The target is resistin-like beta from Toxicofera, possibly just one domain of it: MKKLFIFLLFTILLFEKYANTQTCEIDKVIELKTKKMIDSAVSSYRPKLVCQSAFARGAFVACPSGFLPTSCACGMACGSWDIRQDSICHCQCANIDWTSARCCKIS

The starting binder is a 117-residue nanobody: EVQLVESGGGLVQPGGSLRLSCAASGGTISNSIVGWFRQAPGKEREFVAAIDVKDGFTAYADSVKGRFTISADNSKNTAYLQMNSLKPEDTAVYYCAKTRGGLWEDWGQGTLVTVSS

Folding the sequences together gives this model.
Amino acid sequence: MKKLFIFLLFTILLFEKYANTQTCEIDKVIELKTKKMIDSAVSSYRPKLVCQSAFARGAFVACPSGFLPTSCACGMACGSWDIRQDSICHCQCANIDWTSARCCKIS
Amino acid sequence: EVQLVESGGGLVQPGGSLRLSCAASGGTISNSIVGWFRQAPGKEREFVAAIDVKDGFTAYADSVKGRFTISADNSKNTAYLQMNSLKPEDTAVYYCAKTRGGLWEDWGQGTLVTVSS
């Protein structure tokens, strides 16, 4: 009677330890699989900045469809420019001969 | 959503004038840049003129400066390109475009302008 009770109690404690070990192993497997899935998704969603230059005579230049100007350059040693509504490079000095834009997109 | 319809293209002799219209529907032009681009056969599409409709700022390509005038009428939701002193080099399909978020996203189907003697 006492020996059977002690044995059953001991086996119950071993089952709890085994069950906790299995839960820990399942948690590690889930974590690893989740990390791999996240890493794969992040790698496939890896946007790249693609840039090219646009050039025009005069004080203005627009980028091709799908590109935004990120910076401008001006002739006549002009260092004063702006980008109108994120769309048009505008060189602000008088008598500008050319305008250039660095046009970029995320792809 | 926003649709742009160009009109006013045609055949004109050198030195003549045309006025192009760009009527917008399905949205307003009031807080955008409206522009005109053109494409001659076998050439890349090029910028012609733009207006920032919010404050009336205008921009012109060097090749058309002094000859072309861009304008907008918010009450008619329409932009215009007045083309004076036309040259054979101005022969192209003219496209109206409007910006969304700085991108030229909304385009018309184009209107043909032919300058020929």
């Amino acid at each position: 009677m006492k020996k059977l009770f002690i044995f059953l109690l001991f086996t119950i404690l071993l089952f709890e330890k085994y069950a906790n070990t299995q839960t820990c192993e399942i948690d590690k497997v889930i974590e690893l699989k989740t990390k791999k899935m996240i890493d794969s998704a992040v790698s496939s969603y890896r946007p790249k900045l693609v840039c090219q230059s646009a050039f025009a005579r005069g004080a203005f230049v627009a980028c091709p469809s799908g590109f935004l100007p990120t910076s401008c350059a001006c002739g006549m040693a002009c260092g004063s420019w702006d980008i109108r509504q994120d769309s048009i490079c505008h060189c602000q000095c008088a008598n500008i001969d050319w305008t250039s834009a660095r046009c970029c997109k995320i792809s | 959503e926003v649709q742009l319809v160009e009109s006013g293209g045609g055949l004109v002799q050198p030195g003549g004038s045309l006025r192009l219209s760009c009527a917008a529907s399905g949205g307003t032009i009031s807080n955008s840049i409206v522009g005109w681009f053109r494409q001659a056969p076998g050439k890349e599409r090029e910028f012609v003129a733009a207006i920032d409709v919010k404050d009336g700022f205008t921009a012109y390509a060097d090749s058309v400066k002094g000859r072309f005038t861009i304008s907008a009428d918010n009450s008619k939701n329409t932009a215009y390109l007045q083309m004076n002193s036309l040259k054979p080099e101005d022969t192209a399909v003219y496209y109206c475009a409007k910006t969304r978020g700085g991108l030229w996203e909304d385009w018309g189907q184009g209107t043909l302008v032919t300058v020929s003697s």

The site combines strand residues of the target (Arg57, Leu68, Arg84, Ser87, Ile88 and His90) with loop residues (Gly58, Phe60, Ala62, Cys63, Ser65 to Phe67, Gln85 and Asp86). The nanobody reaches it with all three CDR loops and part of its framework. Numbering runs sequentially along each chain and follows no antibody scheme.

Every structure and binding outcome here is computed, and none is measured. Each trial makes one or more substitutions in the best design so far, the reference, and is compared with it.

The first trial is p.Asp52Glu, in CDR2. The binder's Asp52 forms a salt bridge with target Arg84, and both hydrogen-bonds to and rests against target Gln85. Introduce this substitution and what you get is a predicted improvement in binding. Glu52 keeps all those interactions and also packs against Arg84. Its extra methylene probably lets it lie along the arginine while still presenting a negative charge. This variant becomes the reference.

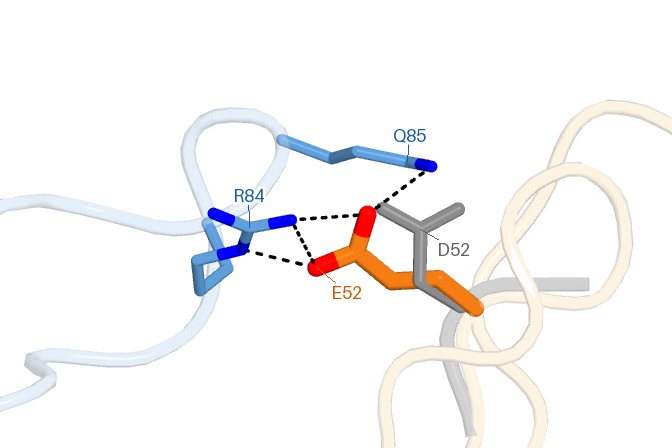
The p.Asp52Glu substitution beside target Arg84 and Gln85, with the old side chain in gray, the new one in orange and target residues in blue. Each close-up shows one of several predicted models, with close polar atoms joined by dashes; the description keeps to bonds found in a majority of the models.

Trial 2 pairs p.Ile33Met in CDR1 with p.Glu105Tyr in CDR3. Ile33 lies against target Gln85 and Ile88, while Glu105 has no lasting contact with the target. With both changes, the binder is predicted to hold the target more tightly. Met33 keeps the packing and adds a hydrogen bond from its backbone to Gln85, and Tyr105 makes no steady contact. Nearby, binder Trp104 now packs against target Ser87, and binder Gly102 loses its backbone hydrogen bond to that serine. A flexible methionine may fit this surface better, but the two effects cannot be separated. Both substitutions are carried forward.

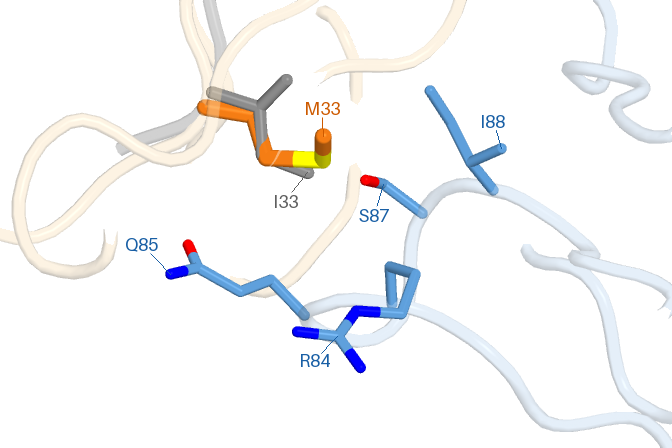
The p.Ile33Met substitution with target Arg84, Gln85, Ser87 and Ile88.

Trial 3 combines p.Met33Ile with p.Phe57Ser. Met33 has the contacts just described, and Phe57, in CDR2, sits against target Phe60, Arg84 and His90. Predicted binding after these substitutions is far weaker. The variant has no reliable placement on the target, so there are no new contacts to read. Earlier designs accommodate Ile33, which casts suspicion on the loss of the aromatic ring, though this trial does not isolate it.

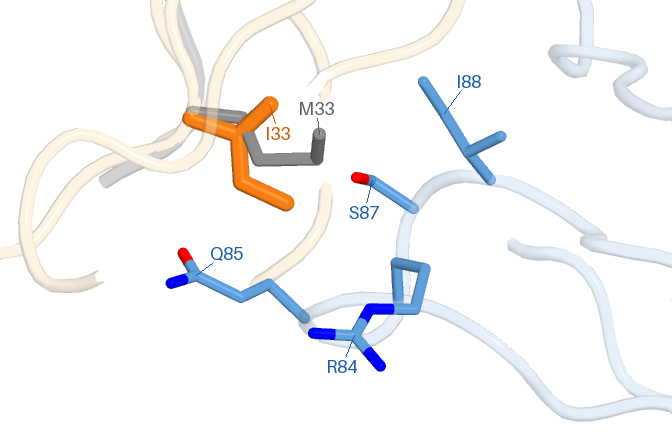
The p.Met33Ile substitution, laid onto the earlier design's pose, with target Arg84, Gln85, Ser87 and Ile88.

Trial 4 makes p.Trp104Met in CDR3. The tryptophan covers target Ser87 and Ile88, and its backbone hydrogen-bonds to target Ser65. When evaluated, the substitution greatly hurts modelled binding, and no trustworthy pose emerges. Methionine is hydrophobic too, but a thin, flexible chain probably cannot replace the broad, rigid face of an indole.

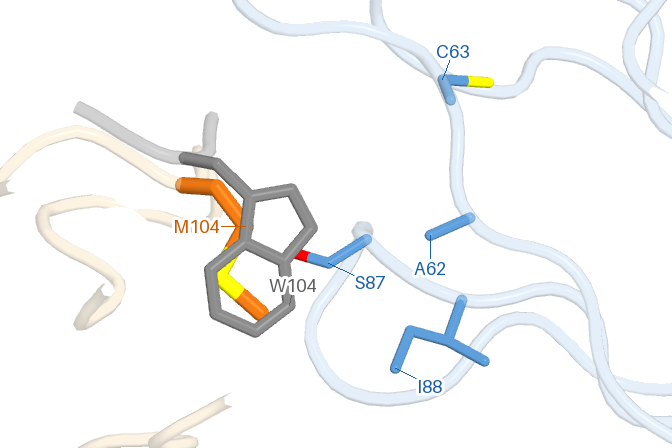
The p.Trp104Met substitution with target Ala62, Cys63, Ser87 and Ile88.

Trial 5 is p.Ala50Gly, at a CDR2 residue that only grazes target Ile88. Judged against the reference, it confers essentially no change in predicted binding. Gly50 has no steady target contact, which suggests the alanine's methyl group contributes little. The reference keeps Ala50.

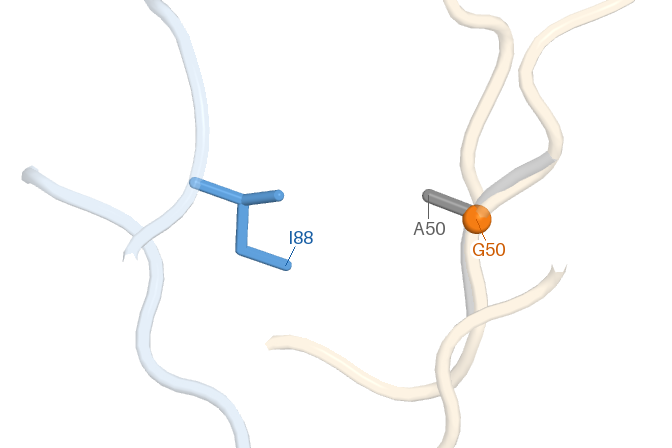
The p.Ala50Gly substitution near target Ile88.

Trial 6 brings p.Leu103Asp to CDR3, where the leucine leans on target Gly66, Phe67 and Leu68. Make this substitution and computed binding improves. Asp103 gives up the contacts with Phe67 and Leu68, stays against Gly66 and forms a hydrogen bond to that residue's backbone. Glycine leaves its main chain accessible, so a short polar side chain may suit this loop, although the bond need not be the whole explanation. Asp103 joins the reference.

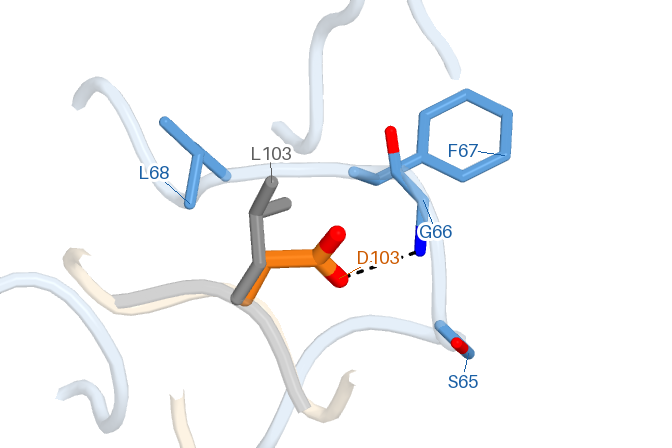
The p.Leu103Asp substitution alongside target Ser65, Gly66, Phe67 and Leu68.

Trial 7 makes p.Asp103Asn, replacing the aspartate that touches and hydrogen-bonds to target Gly66. This binder is expected to grip the target more loosely. Asn103 shows the same packing and the same bond to the backbone, so the contacts do not explain the difference. The two side chains are nearly the same shape, which points to the negative charge, perhaps because a carboxylate is a stronger hydrogen-bond acceptor than an amide. Asp103 stays.

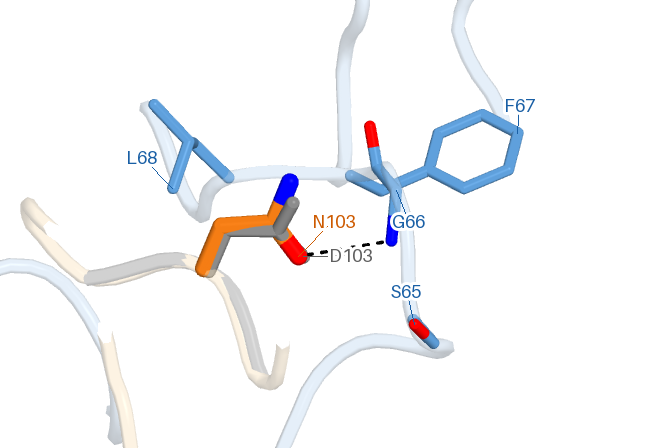
The p.Asp103Asn substitution alongside target Ser65, Gly66, Phe67 and Leu68.

Trial 8 is p.Ala59Glu in CDR2. The binder's Ala59 rests on the ring of target Phe60. Modelled binding afterwards is much weaker, and the variant finds no dependable position on the target. A methyl group tucks easily against an aromatic ring, whereas glutamate probably needs more room and brings a charge that is costly to bury.

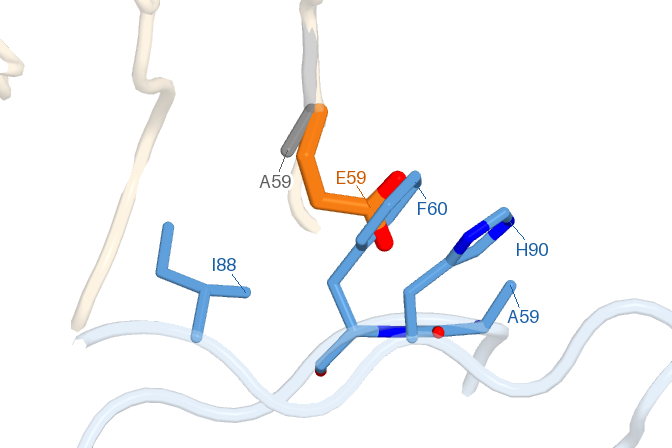
The p.Ala59Glu substitution, laid onto the earlier design's pose, with the target's Ala59, Phe60, Ile88 and His90.

Trial 9 joins p.Glu52Arg to p.Gly101Glu. Glu52 engages target Arg84 and Gln85, salt bridge included, while Gly101 in CDR3 just brushes target Leu68 and Asp86. Together the substitutions sharply hurt predicted binding, leaving no credible pose. Each could bring like charges together, Arg52 with target Arg84 and Glu101 with target Asp86. Either or both may be responsible.

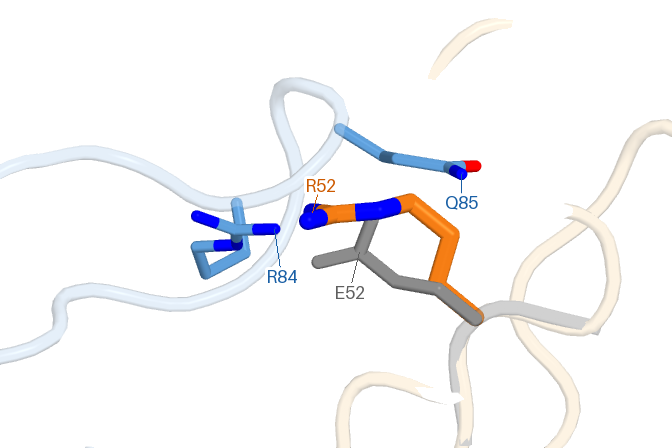
The p.Glu52Arg substitution, laid onto the earlier design's pose, with target Arg84 and Gln85.

Trial 10 makes p.Phe57Met, at the binder residue that spans target Phe60, Arg84 and His90. Compared with the reference, it confers greatly diminished binding in the prediction. Met57 still reaches Arg84 but loses both Phe60 and His90. Hydrophobicity alone seems insufficient here, and a flat ring of the appropriate size is probably what lets one residue meet all three partners.

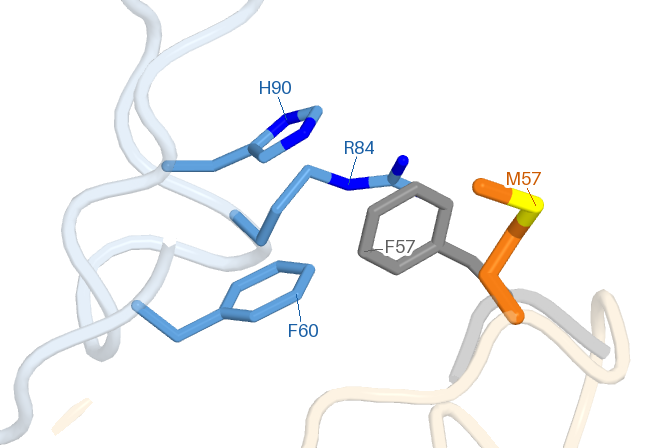
The p.Phe57Met substitution with target Phe60, Arg84 and His90.

Trial 11 changes two CDR2 neighbors with p.Thr58Asn and p.Ala59Leu. Thr58 only skims target Phe60, and Ala59 sits against it. Introduce the pair and you get a steep decline in predicted binding, with no well-defined pose. Leucine is uncharged, so this result and the earlier one with glutamate would both fit a lack of space at position 59. An effect of Asn58 cannot be ruled out.

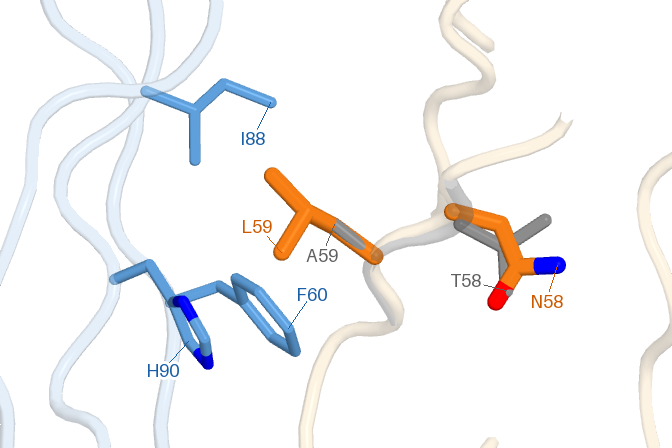
The p.Ala59Leu and p.Thr58Asn substitutions, laid onto the earlier design's pose, with target Phe60, Ile88 and His90.

Trial 12 is p.Phe57Trp, again at the ring that meets target Phe60, Arg84 and His90. This variant is modelled as binding far more loosely. Trp57 keeps all three partners and adds target Ile88, but the rest of the interface shifts. Binder Gly102 and Trp104 gain hydrogen bonds to target Ser87, and binder Trp107 gains one to target Ser65. Meanwhile, the framework's Phe37 and Phe47 lose touch with target Ala62, and its Asp62 parts from target Gly58. The larger ring may nudge the whole nanobody out of its seat, a reminder that new contacts need not mean a better fit.

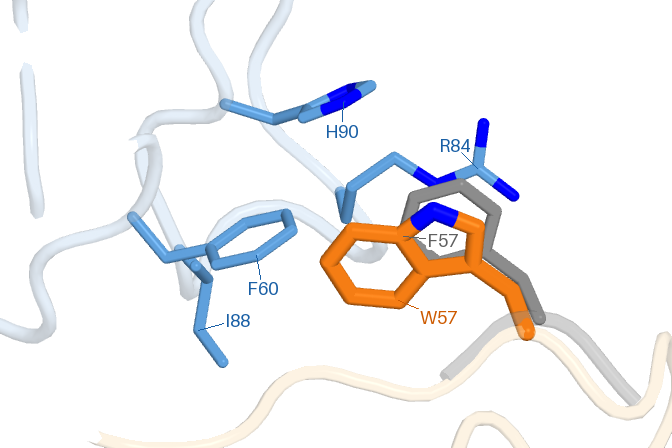
The p.Phe57Trp substitution with target Phe60, Arg84, Ile88 and His90.

Trial 13 combines p.Phe57His with p.Thr58Phe. Phe57 has its three target partners, and Thr58 lightly touches one of them, Phe60. Computed binding after these substitutions is far weaker, and the complex cannot be placed with confidence. Histidine is smaller and more polar than phenylalanine, so it may fill the spot poorly, while Phe58 adds bulk next door. The trial does not tell us which matters more.

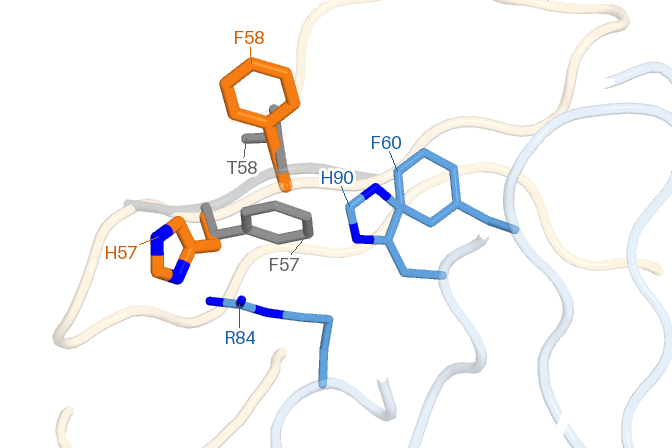
The p.Phe57His and p.Thr58Phe substitutions, laid onto the earlier design's pose, with target Phe60, Arg84 and His90.

Trial 14 makes p.Trp104Tyr, replacing the residue that lies over target Ser87 and Ile88 and bonds through its backbone to target Ser65. The substitution badly hurts predicted binding and yields no reliable pose. Since neither tyrosine nor methionine stands in for tryptophan, the position seems to need the size and shape of the double ring.

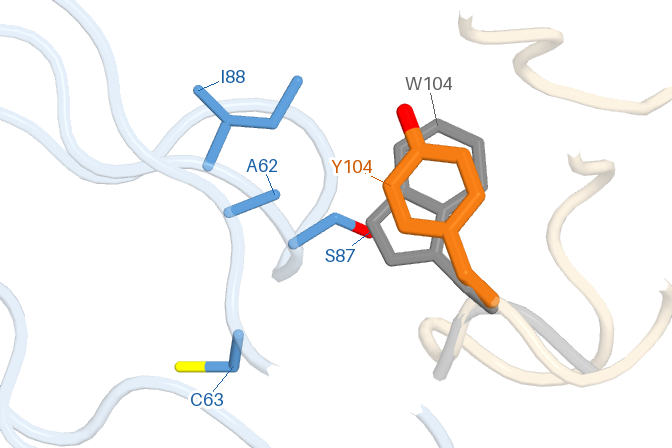
The p.Trp104Tyr substitution with target Ala62, Cys63, Ser87 and Ile88.

Trial 15 pairs p.Met33Gly with p.Asp103Leu. Met33 rests on target Gln85 and Ile88, and Asp103 hydrogen-bonds to the backbone of target Gly66. Judged against the reference, the pair confers much lower predicted binding. Gly33 hardly reaches Gln85 and loses Ile88, while Leu103 trades the hydrogen bond for its old packing along Gly66, Phe67 and Leu68. Binder Glu52 also moves its hydrogen bond to the backbone of Gln85. Trial 6 already favors aspartate over leucine, and the gap left at position 33 probably adds to the cost.

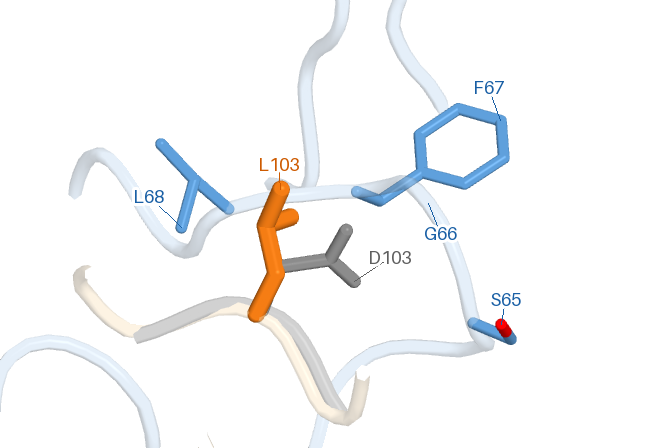
The p.Asp103Leu substitution alongside target Ser65, Gly66, Phe67 and Leu68.

Trial 16 is p.Gly102Pro in CDR3. The glycine makes only glancing contact with target Leu68, Gln85, Asp86 and Ser87. Put in the proline and expected binding falls steeply, with no convincing pose. Proline restricts the backbone, removes its amide hydrogen and adds bulk, any of which could disturb the loop that positions binder Asp103 and Trp104.

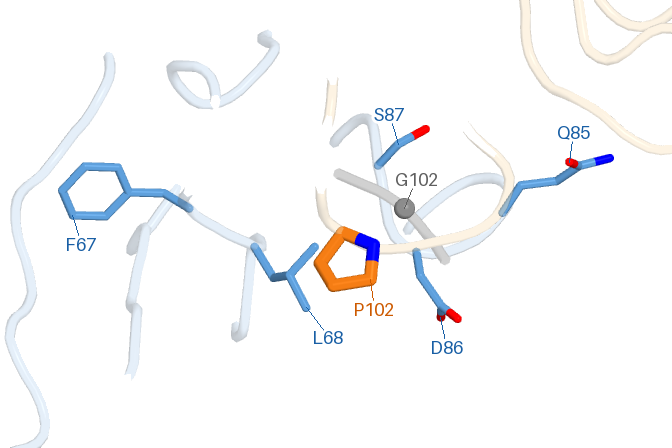
The p.Gly102Pro substitution, laid onto the earlier design's pose, with target Phe67, Leu68, Gln85, Asp86 and Ser87.

Trial 17 makes p.Glu52Thr. Glu52 packs against target Arg84 and Gln85, with a salt bridge to the first and a hydrogen bond to the second. The resulting binder is predicted to hold the target much more loosely. Thr52 retains only the packing against Gln85. Short and neutral, it apparently supplies neither the charge that aspartate and glutamate share nor the reach of glutamate.

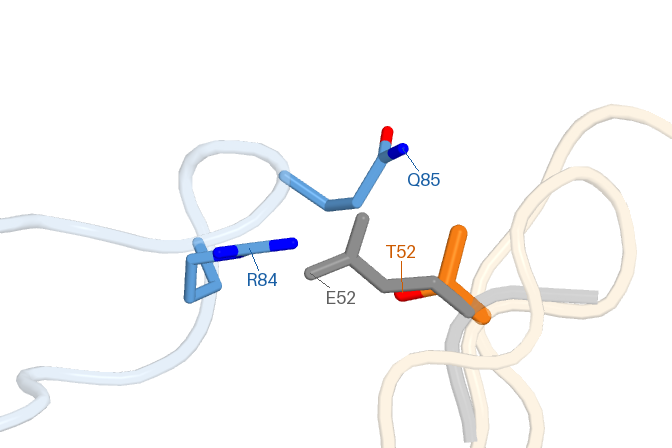
The p.Glu52Thr substitution beside target Arg84 and Gln85.

The best design overall is the one from trial 6, which carries p.Ile33Met, p.Asp52Glu, p.Leu103Asp and p.Glu105Tyr. It is predicted to bind far better than the starting nanobody, though confidence in its modelled interface is only moderate.

Its sequence is: EVQLVESGGGLVQPGGSLRLSCAASGGTISNSMVGWFRQAPGKEREFVAAIEVKDGFTAYADSVKGRFTISADNSKNTAYLQMNSLKPEDTAVYYCAKTRGGDWYDWGQGTLVTVSS

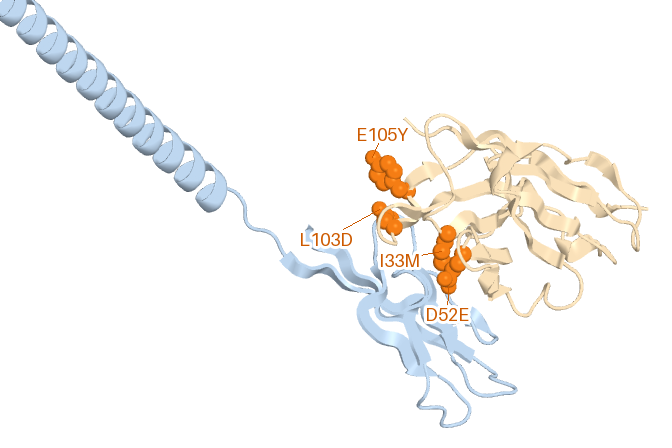
The whole final complex, with the target in pale blue, the binder in pale orange and the side chains that differ from the start as orange spheres.

For this target, the predictions favor a binder with two closely fitted aromatic residues. Phe57 spans target Phe60, Arg84 and His90, and Trp104 covers target Ser87 and Ile88. No replacement tried at either position holds up, even an aromatic one.

They also favor two acidic side chains: glutamate at binder position 52 to pair with target Arg84 and Gln85, and aspartate at 103 to meet the backbone of target Gly66. Position 33 appears to need a substantial nonpolar side chain against target Gln85 and Ile88, with methionine's advantage seen only together with Tyr105. The binder's framework completes the interface, with Phe37 and Phe47 on target Ala62, Asp62 on target Arg57 and Gly58, and Trp107 on target Ser65.

The predictions argue for keeping binder Ala59 small against target Phe60 and for retaining Gly102, while position 50 accepts alanine or glycine. They argue against neutralizing either acid, swapping either aromatic anchor or putting proline at 102, and they suggest caution about placing like charges opposite target Arg84 or Asp86.